# Mutating an antibody Fv against toxin CcdB

The target is toxin CcdB from Alphaproteobacteria: MARFDVYRDPRGSENLLLDVQADLLDQFDTRVAVPLLPHQPATAPVKRLNPVFIIDERRYVMHTQLMLAVPAGVLKVRVANLALHRDEITAALDLLFQGF

The starting Fv, with heavy (H:) and light (L:) chains each numbered sequentially and target residues left unprefixed: VH: EVQLLESGGGLVQPGGSLRLTCATSGFGVEDLSTSWVRQAPGKGLEWVSSYIEIIDQIYYADSVKGRFTISRDNSKSTLSLHMNSLRAEDSALYFCAKLYLDLDTGPPGQSWGQGTLVTVSS VL: DIQMTQSPSTLSASVGDRVTITCRASQSVLVHLAWYQQKPGKAPKLLIYTAKFLQSGVPSRFSGSGSGTEFTLTISSLQPDDFATYYCQHLFIPPYTFGQGTKVEIK

Predicted complex (target, then binder):
């Protein structure tokens, strides 16, 4: 399981989960993930907090403020890795955690 | 807008059962989570259970594990809380609450029902 | 389980006052904290999600801050509509516990 791995929703929906795990907590059976939801043409403008990525020829919005802790066993079907976008992901996370 | 209505509350004896229903109206949103929260008379809010739709996970408070179960109907417009082996301490006003995302507007929304009263009394 | 402790339990204030309510978690919840307002006989209303984001329709005099174990709800200039009970809730690792509440009363 690598940082910035992207997983399919356990129900097999169009939604994805981006693993942003950092050692922020003492708990070991939980991962921190951010929802990646399909980008709609009428959605709000793209912002630094909510970057857009292309995965399998489809646009996904990173909903950074909706990050959640998930059981590690939920993250099973890996479909991509976004390490090449590390700077955008880290910038979005910095906005969330540092309040800047 | 998403609107919620709880039903199924009432007076029941200890050890009895009830089925609460959270009916949802409103479409065009991505469901994020649906929760049951209770409040005993004159007391604070207590989390009871959540269905986290975006990861398909159900969680329960320790005080209700093994006694309460969440289920959904085929239309996905109704979430039910099946309460068994009810105790006096389960007496409360039960709210359902839904967190959702309107993909057209961007920010999340949250709706609460008005609550349904459960009284467990001899 | 993560316990949430609010302070103060009761707060007396006048219209126009700056009000600060704190919420402490027994272990880190990162930024997974929500603030709610509840008036007698009504359902709770979400004010702040993810520690600092203002819910749509909530007046800008409300703000949230904090991360980890320490969180603050601030009302910059208290209005008559703001006399209510306020709750924090963490949404990190289940159980998703609430604080015990802070009642804001008219002085």
């Amino acid at each position: 399981m690598a940082r910035f791995d992207v997983y399919r929703d356990p129900r097999g929906s169009e939604n994805l989960l981006l693993d942003v795990q950092a050692d922020l907590l003492d708990q070991f059976d939980t991962r921190v993930a951010v929802p990646l939801l399909p980008h709609q043409p009428a959605t709000a403008p793209v912002k630094r907090l909510n970057p857009v990525f292309i995965i399998d020829e489809r646009r996904y919005v990173m909903h950074t403020q909706l990050m959640l802790a998930v059981p590690a066993g939920v993250l099973k079907v890996r479909v991509a890795n976004l390490a090449l976008h590390r700077d955008e992901i880290t910038a979005a996370l910095d906005l969330l955690f540092q309040g800047f | 807008e998403v609107q919620l209505l709880e039903s199924g509350g009432g007076l029941v004896q200890p050890g009895g059962s009830l089925r609460l229903t959270c009916a949802t109206s409103g479409f065009g949103v991505e469901d994020l989570s649906t929760s049951w929260v209770r409040q005993a008379p004159g007391k604070g809010l207590e989390w009871v259970s959540s269905y986290i739709e975006i990861i398909d996970q159900i969680y329960y408070a320790d005080s209700v594990k093994g006694r309460f179960t969440i289920s959904r109907d085929n239309s996905k417009s109704t979430l039910s809380l099946h309460m068994n082996s009810l105790r006096a301490e389960d007496s409360a006003l039960y709210f359902c609450a839904k967190l959702y995302l309107d993909l057209d507007t961007g920010p999340p929304g949250q709706s609460w029902g008005q609550g349904t009263l459960v009284t467990v009394s001899s | 389980d993560i316990q949430m402790t609010q302070s103060p339990s009761t707060l007396s204030a006048s219209v126009g006052d700056r009000v600060t309510i704190t919420c402490r978690a027994s272990q880190s919840v990162l930024v997974h904290l929500a603030w709610y307002q509840q008036k007698p006989g009504k359902a709770p209303k979400l004010l702040i999600y993810t520690a600092k984001f203002l819910q749509s329709g909530v007046p800008s005099r409300f703000s949230g801050s904090g991360s980890g174990t320490e969180f603050t709800l601030t009302i910059s200039s208290l209005q008559p509509d703001d006399f209510a009970t306020y709750y924090c809730q963490h949404l990190f690792i289940p159980p998703y516990t609430f604080g015990q509440g802070t009642k804001v009363e008219i002085k």

Every structure and every effect on binding described here is a computed prediction, not a measurement.

Trial 1. H:D104A+H:P108G changes CDR-H3, where H:D104 grazes the target's A42 and T43 and H:P108 rests against L66. The variant scores far below the starting design. It cannot be placed reliably on the target, so its contacts are unknown. Trading rigid proline for flexible glycine may loosen the loop, but the loss of the aspartate could matter too.

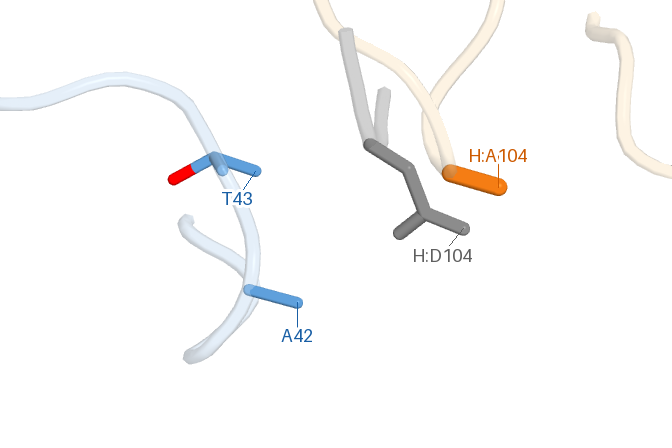
H:D104A near A42 and T43, overlaid on the earlier pose, with the old side chain gray, the new one orange and target residues blue. Here and below, any dashes link polar atoms that lie close in one sampled model; some don't hold up in repeat predictions, and the text doesn't count them.

Trial 2. H:Y59M+L:S28V replaces a CDR-H2 tyrosine that brushes P71 and a CDR-L1 serine with no lasting hold on the target. The modelled interface deteriorates sharply, and no dependable pose emerges. Methionine lacks the flat ring that suits a proline neighbor, though such light starting contacts hardly explain so large a drop.

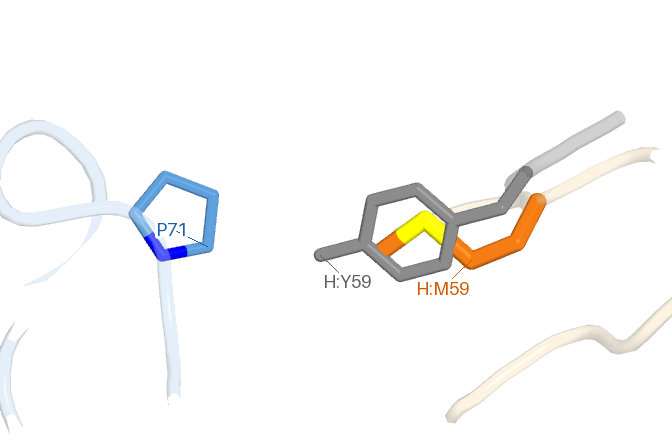
H:Y59M beside the target's P71.

Trial 3. H:D56Y+H:L103T alters an aspartate in CDR-H2 that lies against R11 and a leucine in CDR-H3 that lies against Q40. This pair scores well below the running best, still the starting design, and its position on the target is uncertain. Tyrosine removes a negative charge beside an arginine, while threonine offers less nonpolar surface than leucine. Either could be costly.

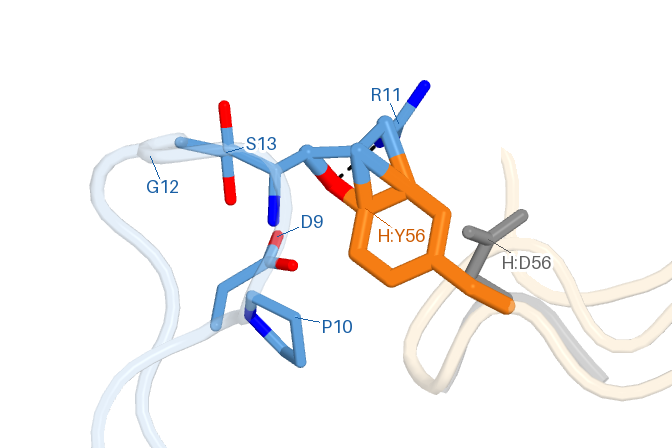
H:D56Y with the target stretch from D9 to S13, including R11.

Trial 4. H:I55Q+L:I93P exchanges two isoleucines. H:I55, in CDR-H2, nestles among L17, L68, V70 and V74, whereas L:I93, in CDR-L3, only skims T30 and A69. The modelled interface deteriorates badly, leaving no trustworthy pose. A polar amide is probably a poor match for that hydrophobic patch, although proline may also distort CDR-L3.

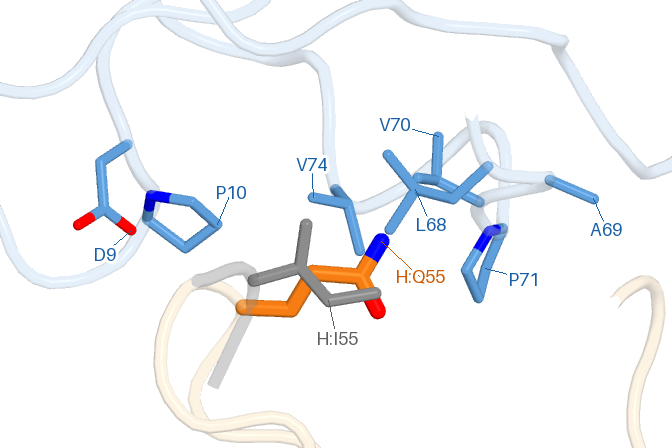
H:I55Q overlaid on the earlier pose, near L68, V70, P71 and V74.

Trial 5. H:D104S+L:I93V shortens two peripheral side chains, the aspartate near A42 and T43 and the isoleucine near T30 and A69. The result scores below the running best, again without a reliable placement. The faint original contacts do not explain this. Both positions have now appeared in two losing pairs, so they might help shape their loops, but neither has been tested alone.

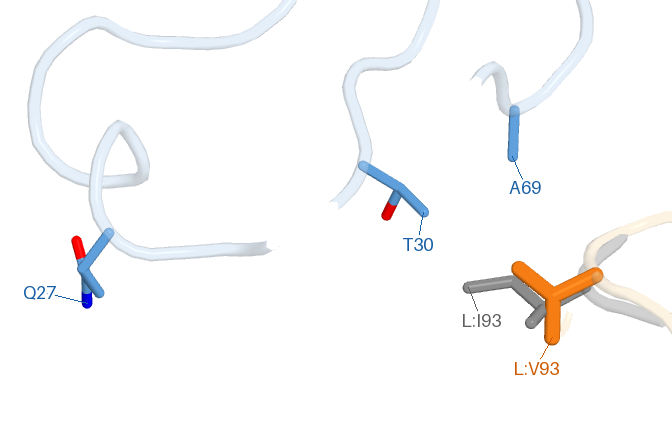
L:I93V with the target's Q27, T30 and A69.

Trial 6. H:Q57Y+H:P108A replaces the CDR-H2 glutamine touching V74 and the CDR-H3 proline touching L66. The modelled interface improves, and both mutations enter the running best. H:Y57 covers P71 as well as V74, and H:Y59 now settles against P71 too. Meanwhile H:A108 only grazes L66, and H:I55 lets go of L68. Aromatic rings stack well on proline, so the tyrosine is the likelier source of the gain, though it is not isolated. Proline at H:108 is evidently dispensable in this setting.

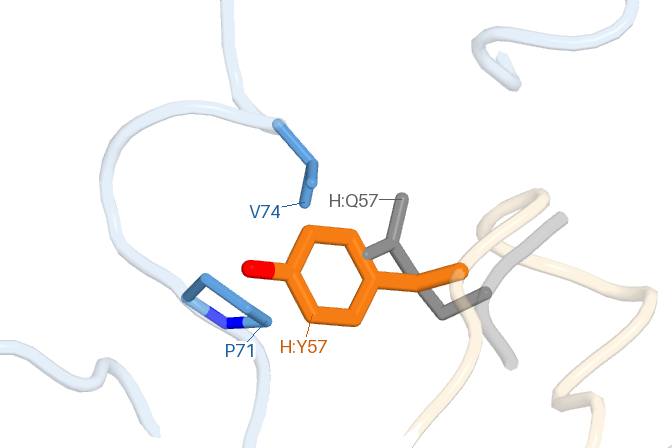
H:Q57Y beside the target's P71 and V74.

Trial 7. H:Y51S+H:Y59T swaps two CDR-H2 tyrosines for small polar residues. H:Y51 lightly touches R11, and H:Y59 leans on P71. The variant falls far below the new running best. Neither replacement keeps a consistent contact with the target, and H:Y57 loses V74. The large rings probably brace the loop as well as supplying contact surface, which would explain why a neighbor suffers.

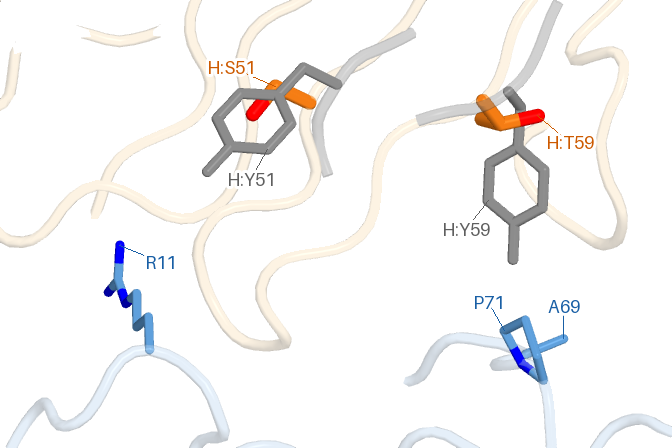
H:Y51S+H:Y59T with the target's R11, A69 and P71.

Trial 8. H:L32M+H:I55L makes two hydrophobic exchanges, at the CDR-H1 leucine against L66 and the isoleucine against V70 and V74. The modelled interface deteriorates steeply. H:M32 keeps L66 and reaches P35, while H:L55 keeps V70 but trades V74 for L68. Elsewhere, H:L101 picks up L66 and L:Y49 regains a contact with Q65. Added contacts therefore need not mean a better design. They leave this drop largely unexplained, although isoleucine's branching close to the backbone may fit the V70 and V74 surface better.

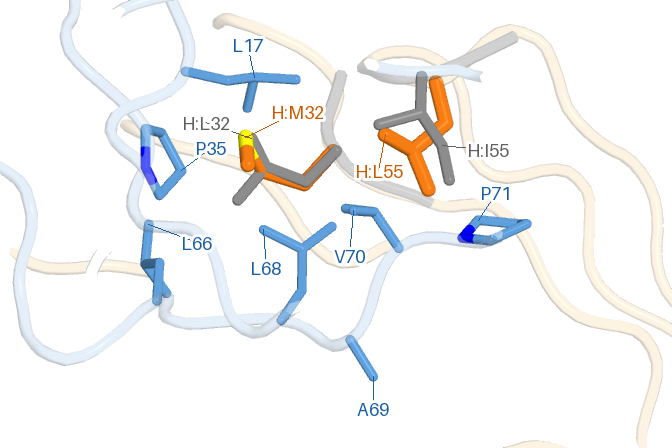
H:L32M+H:I55L among the target's P35, L66, L68 and V70.

Trial 9. H:I54L+H:G106Q changes a CDR-H2 isoleucine that contacts P35 and a CDR-H3 glycine that stays mostly clear of the target. The variant scores above the running best, and both mutations are carried forward. H:L54 retains P35, H:Q106 just reaches H63, and H:D56 now forms a salt bridge with R11. Leucine may let CDR-H2 settle into a position that favors this charge pair, or glutamine may steady CDR-H3 while adding surface.

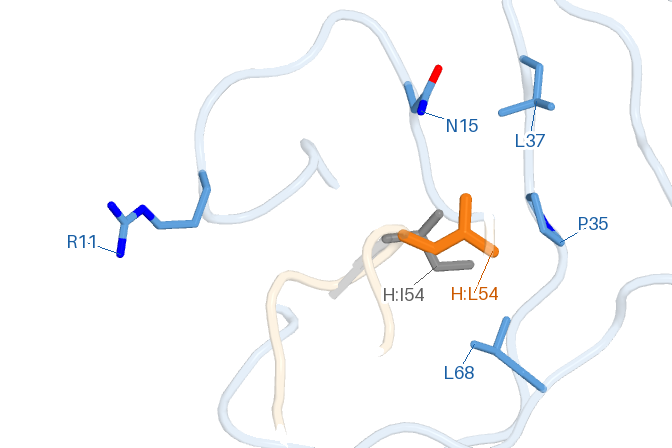
H:I54L near the target's R11, P35, L37 and L68.

Trial 10. H:L103I+L:K52A pairs a change at the leucine that now only brushes Q40 with one in CDR-L2. There, L:K52 lies along L96 and hydrogen-bonds to the backbone of L95 and L96. The modelled interface deteriorates severely, and the Fv has no dependable placement. These target residues sit near the end of a helix, where exposed carbonyl oxygens welcome a positively charged donor. Alanine cannot play that part, making it the stronger suspect, though H:L103 also changed in an earlier losing pair.

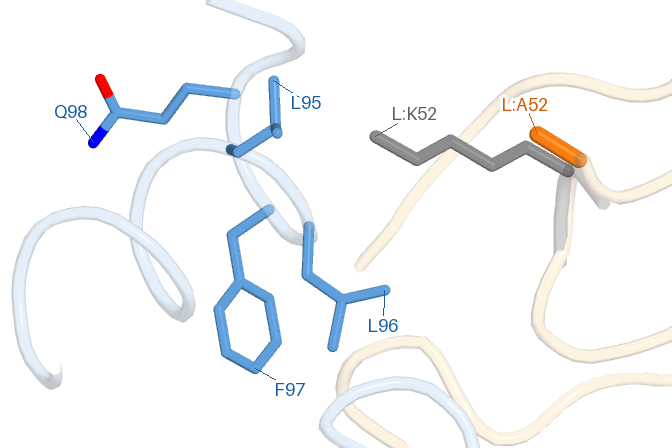
L:K52A beside the target's L95, L96, F97 and Q98.

Trial 11. H:L54M+L:H32L revisits the leucine on P35 and replaces a CDR-L1 histidine that touches M67 and L68 and hydrogen-bonds to the M67 backbone. The modelled interface improves, making this the running best. H:M54 spans P35 and L68, while L:L32 keeps only a nonpolar contact with M67. The histidine's hydrogen bond is gone, as is the salt bridge from H:D56 to R11. A better hydrophobic fit, from either mutation or both, seems to outweigh these polar losses.

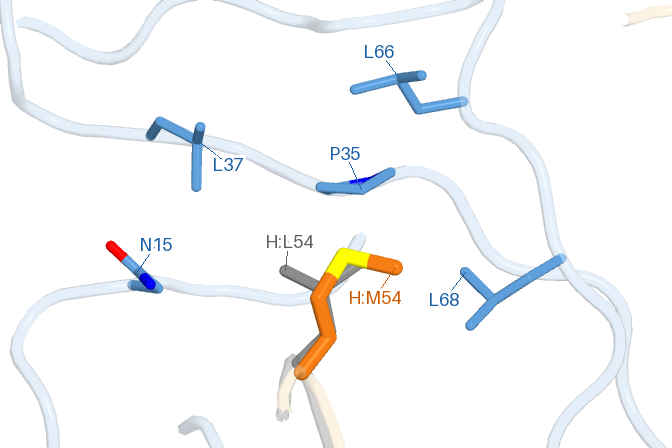
H:L54M with the target's P35, L37, L66 and L68.

Trial 12. H:I52Y+L:Y49E changes a CDR-H2 isoleucine at the edge of L68 and a framework tyrosine lying against Q65. The pair scores far below the running best. H:Y52 meets L68 more fully, and H:Y59 gains a hydrogen bond to the A69 backbone. However, L:E49 scarcely reaches Q65, L:T50 loses its hydrogen bond to the Q65 backbone, L:L30 loses V32, and H:I55 loses V74. Losses across both chains suggest that the Fv shifts, perhaps pushed by the bulkier H:Y52 or deprived of support from the ring at L:49.

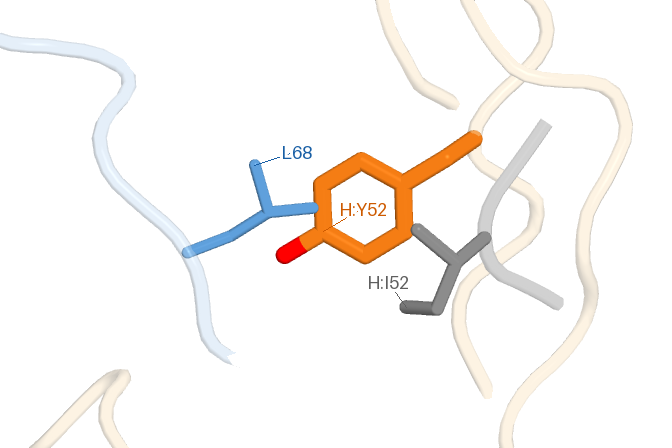
H:I52Y beside the target's L68.

Trial 13. H:I55S+H:Y57K puts polar side chains in place of the isoleucine on V70 and V74 and the tyrosine on P71 and V74. A large deterioration of the modelled interface follows, with no credible pose. Serine is too small to cover the valines, and lysine exchanges a flat ring for a flexible, charged chain. Together they probably strip away much of this patch's hydrophobic cover.

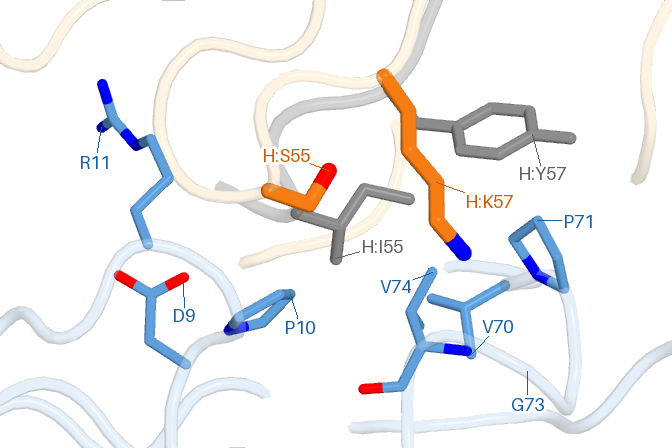
H:I55S+H:Y57K overlaid on the earlier pose, near V70, P71 and V74.

Trial 14. H:L32Y+L:F53Y introduces tyrosine at the heavy-chain leucine touching L66 and at a CDR-L2 phenylalanine surrounded by L49, Q65, L96 and F100. The design scores far below the running best and cannot be positioned with any assurance. The added hydroxyl at L:53 may lack room or a partner in that mostly nonpolar pocket. H:32 may also be short of space, since the longer methionine there was part of another large loss.

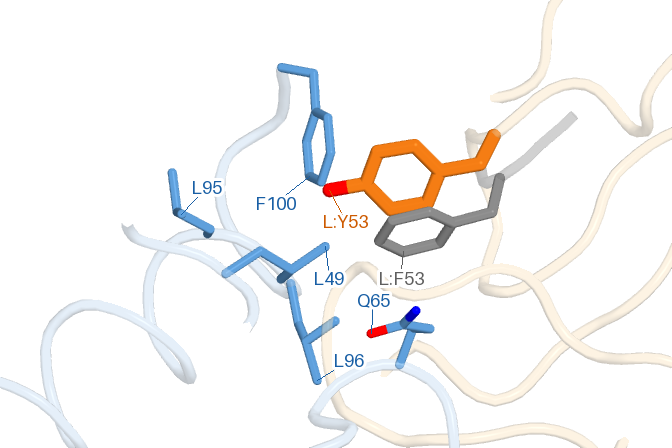
L:F53Y overlaid on the earlier pose, among L49, Q65, L95, L96 and F100.

Trial 15. H:I55V+H:Y59F trims a methyl group from the isoleucine on V70 and V74 and the hydroxyl from the tyrosine on P71. The modelled interface deteriorates, though less than with the previous changes at either position. Both new residues keep those partners, but H:M54 loses L68. Preserving the branch and the ring probably limits the damage, while even small trims may unsettle CDR-H2.

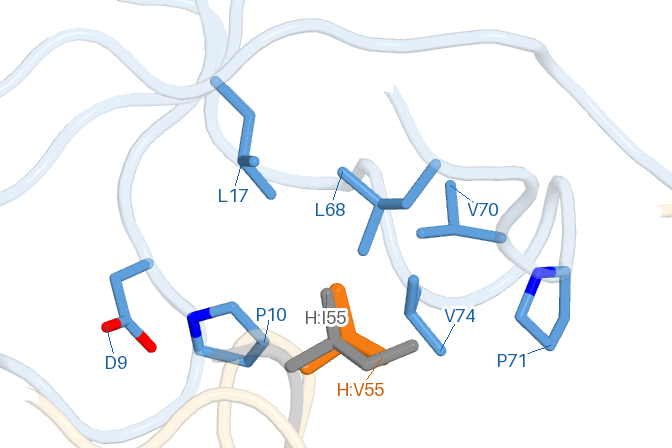
H:I55V near the target's L17, L68, V70, P71 and V74.

Trial 16. H:I55R+H:Y59W enlarges the same two residues, which cover V70, V74 and P71. The variant lands far below the running best, with its pose unresolved. Arginine brings a positive charge to a hydrophobic patch not far from R11, and tryptophan may be too broad for the tyrosine's place. Either would fit the poor showing of the other substitutions at these positions.

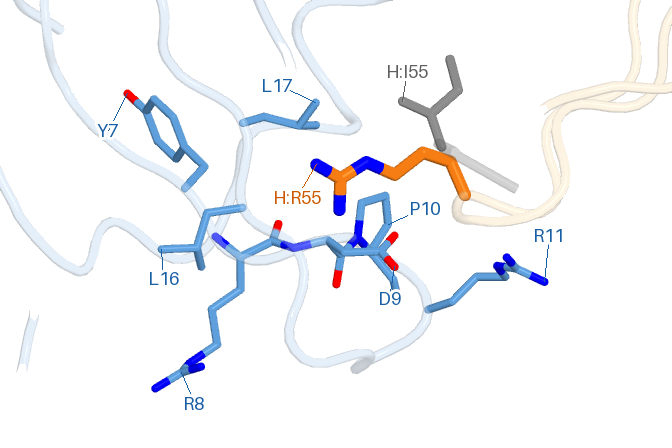
H:I55R overlaid on the earlier pose, near the target's Y7 to R11, L16 and L17.

The best design overall comes from trial 11 and carries H:I54M+H:Q57Y+H:G106Q+H:P108A+L:H32L. It scores far above the start, with a confidently predicted interface.

Its sequence is: VH: EVQLLESGGGLVQPGGSLRLTCATSGFGVEDLSTSWVRQAPGKGLEWVSSYIEMIDYIYYADSVKGRFTISRDNSKSTLSLHMNSLRAEDSALYFCAKLYLDLDTQPAGQSWGQGTLVTVSS VL: DIQMTQSPSTLSASVGDRVTITCRASQSVLVLLAWYQQKPGKAPKLLIYTAKFLQSGVPSRFSGSGSGTEFTLTISSLQPDDFATYYCQHLFIPPYTFGQGTKVEIK

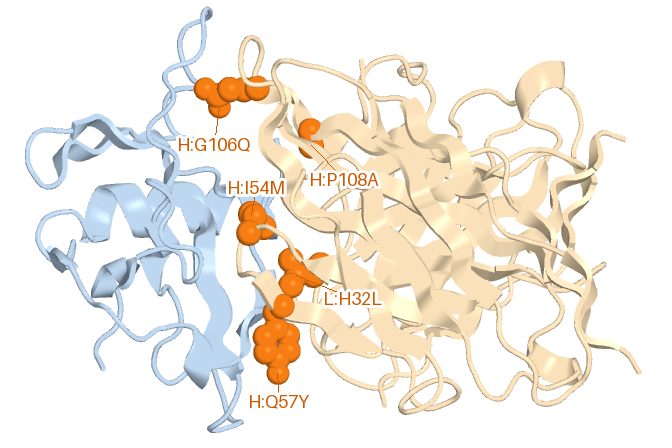
The final complex, with the target pale blue, the binder pale orange and side chains that differ from the start as orange spheres.

The predictions favor a binder that closely covers CcdB's hydrophobic surfaces, although mutations always came in pairs and single-position preferences remain inferences. In CDR-H2, they favor methionine at H:54 across P35 and L68, isoleucine at H:55 on V70 and V74, and tyrosines at H:57 and H:59 around P71. Nearby, leucine at H:32 covers L66 and aspartate at H:56 stays beside R11, though a salt bridge is not required. In CDR-H3, H:L101, H:L103 and H:Q106 meet the loop residues H39, P41 and H63.

On the light chain, the predictions favor nonpolar side chains at L:30 to L:32 against V32, M67, L96 and F97, and phenylalanine at L:53 in the pocket beside L96 and F100. The polar groups to keep are those that reach the target's backbone, L:K52 at L95 and L96 and L:T50 at Q65, with the ring of L:Y49 alongside.

The changes to avoid are polar or charged residues on the patch from V70 to V74, loss of the CDR-H2 tyrosines, and extra bulk at H:32, H:52 or L:53. Even conservative swaps deserve caution at H:55 and H:59, where every variant tried scores below the design it came from.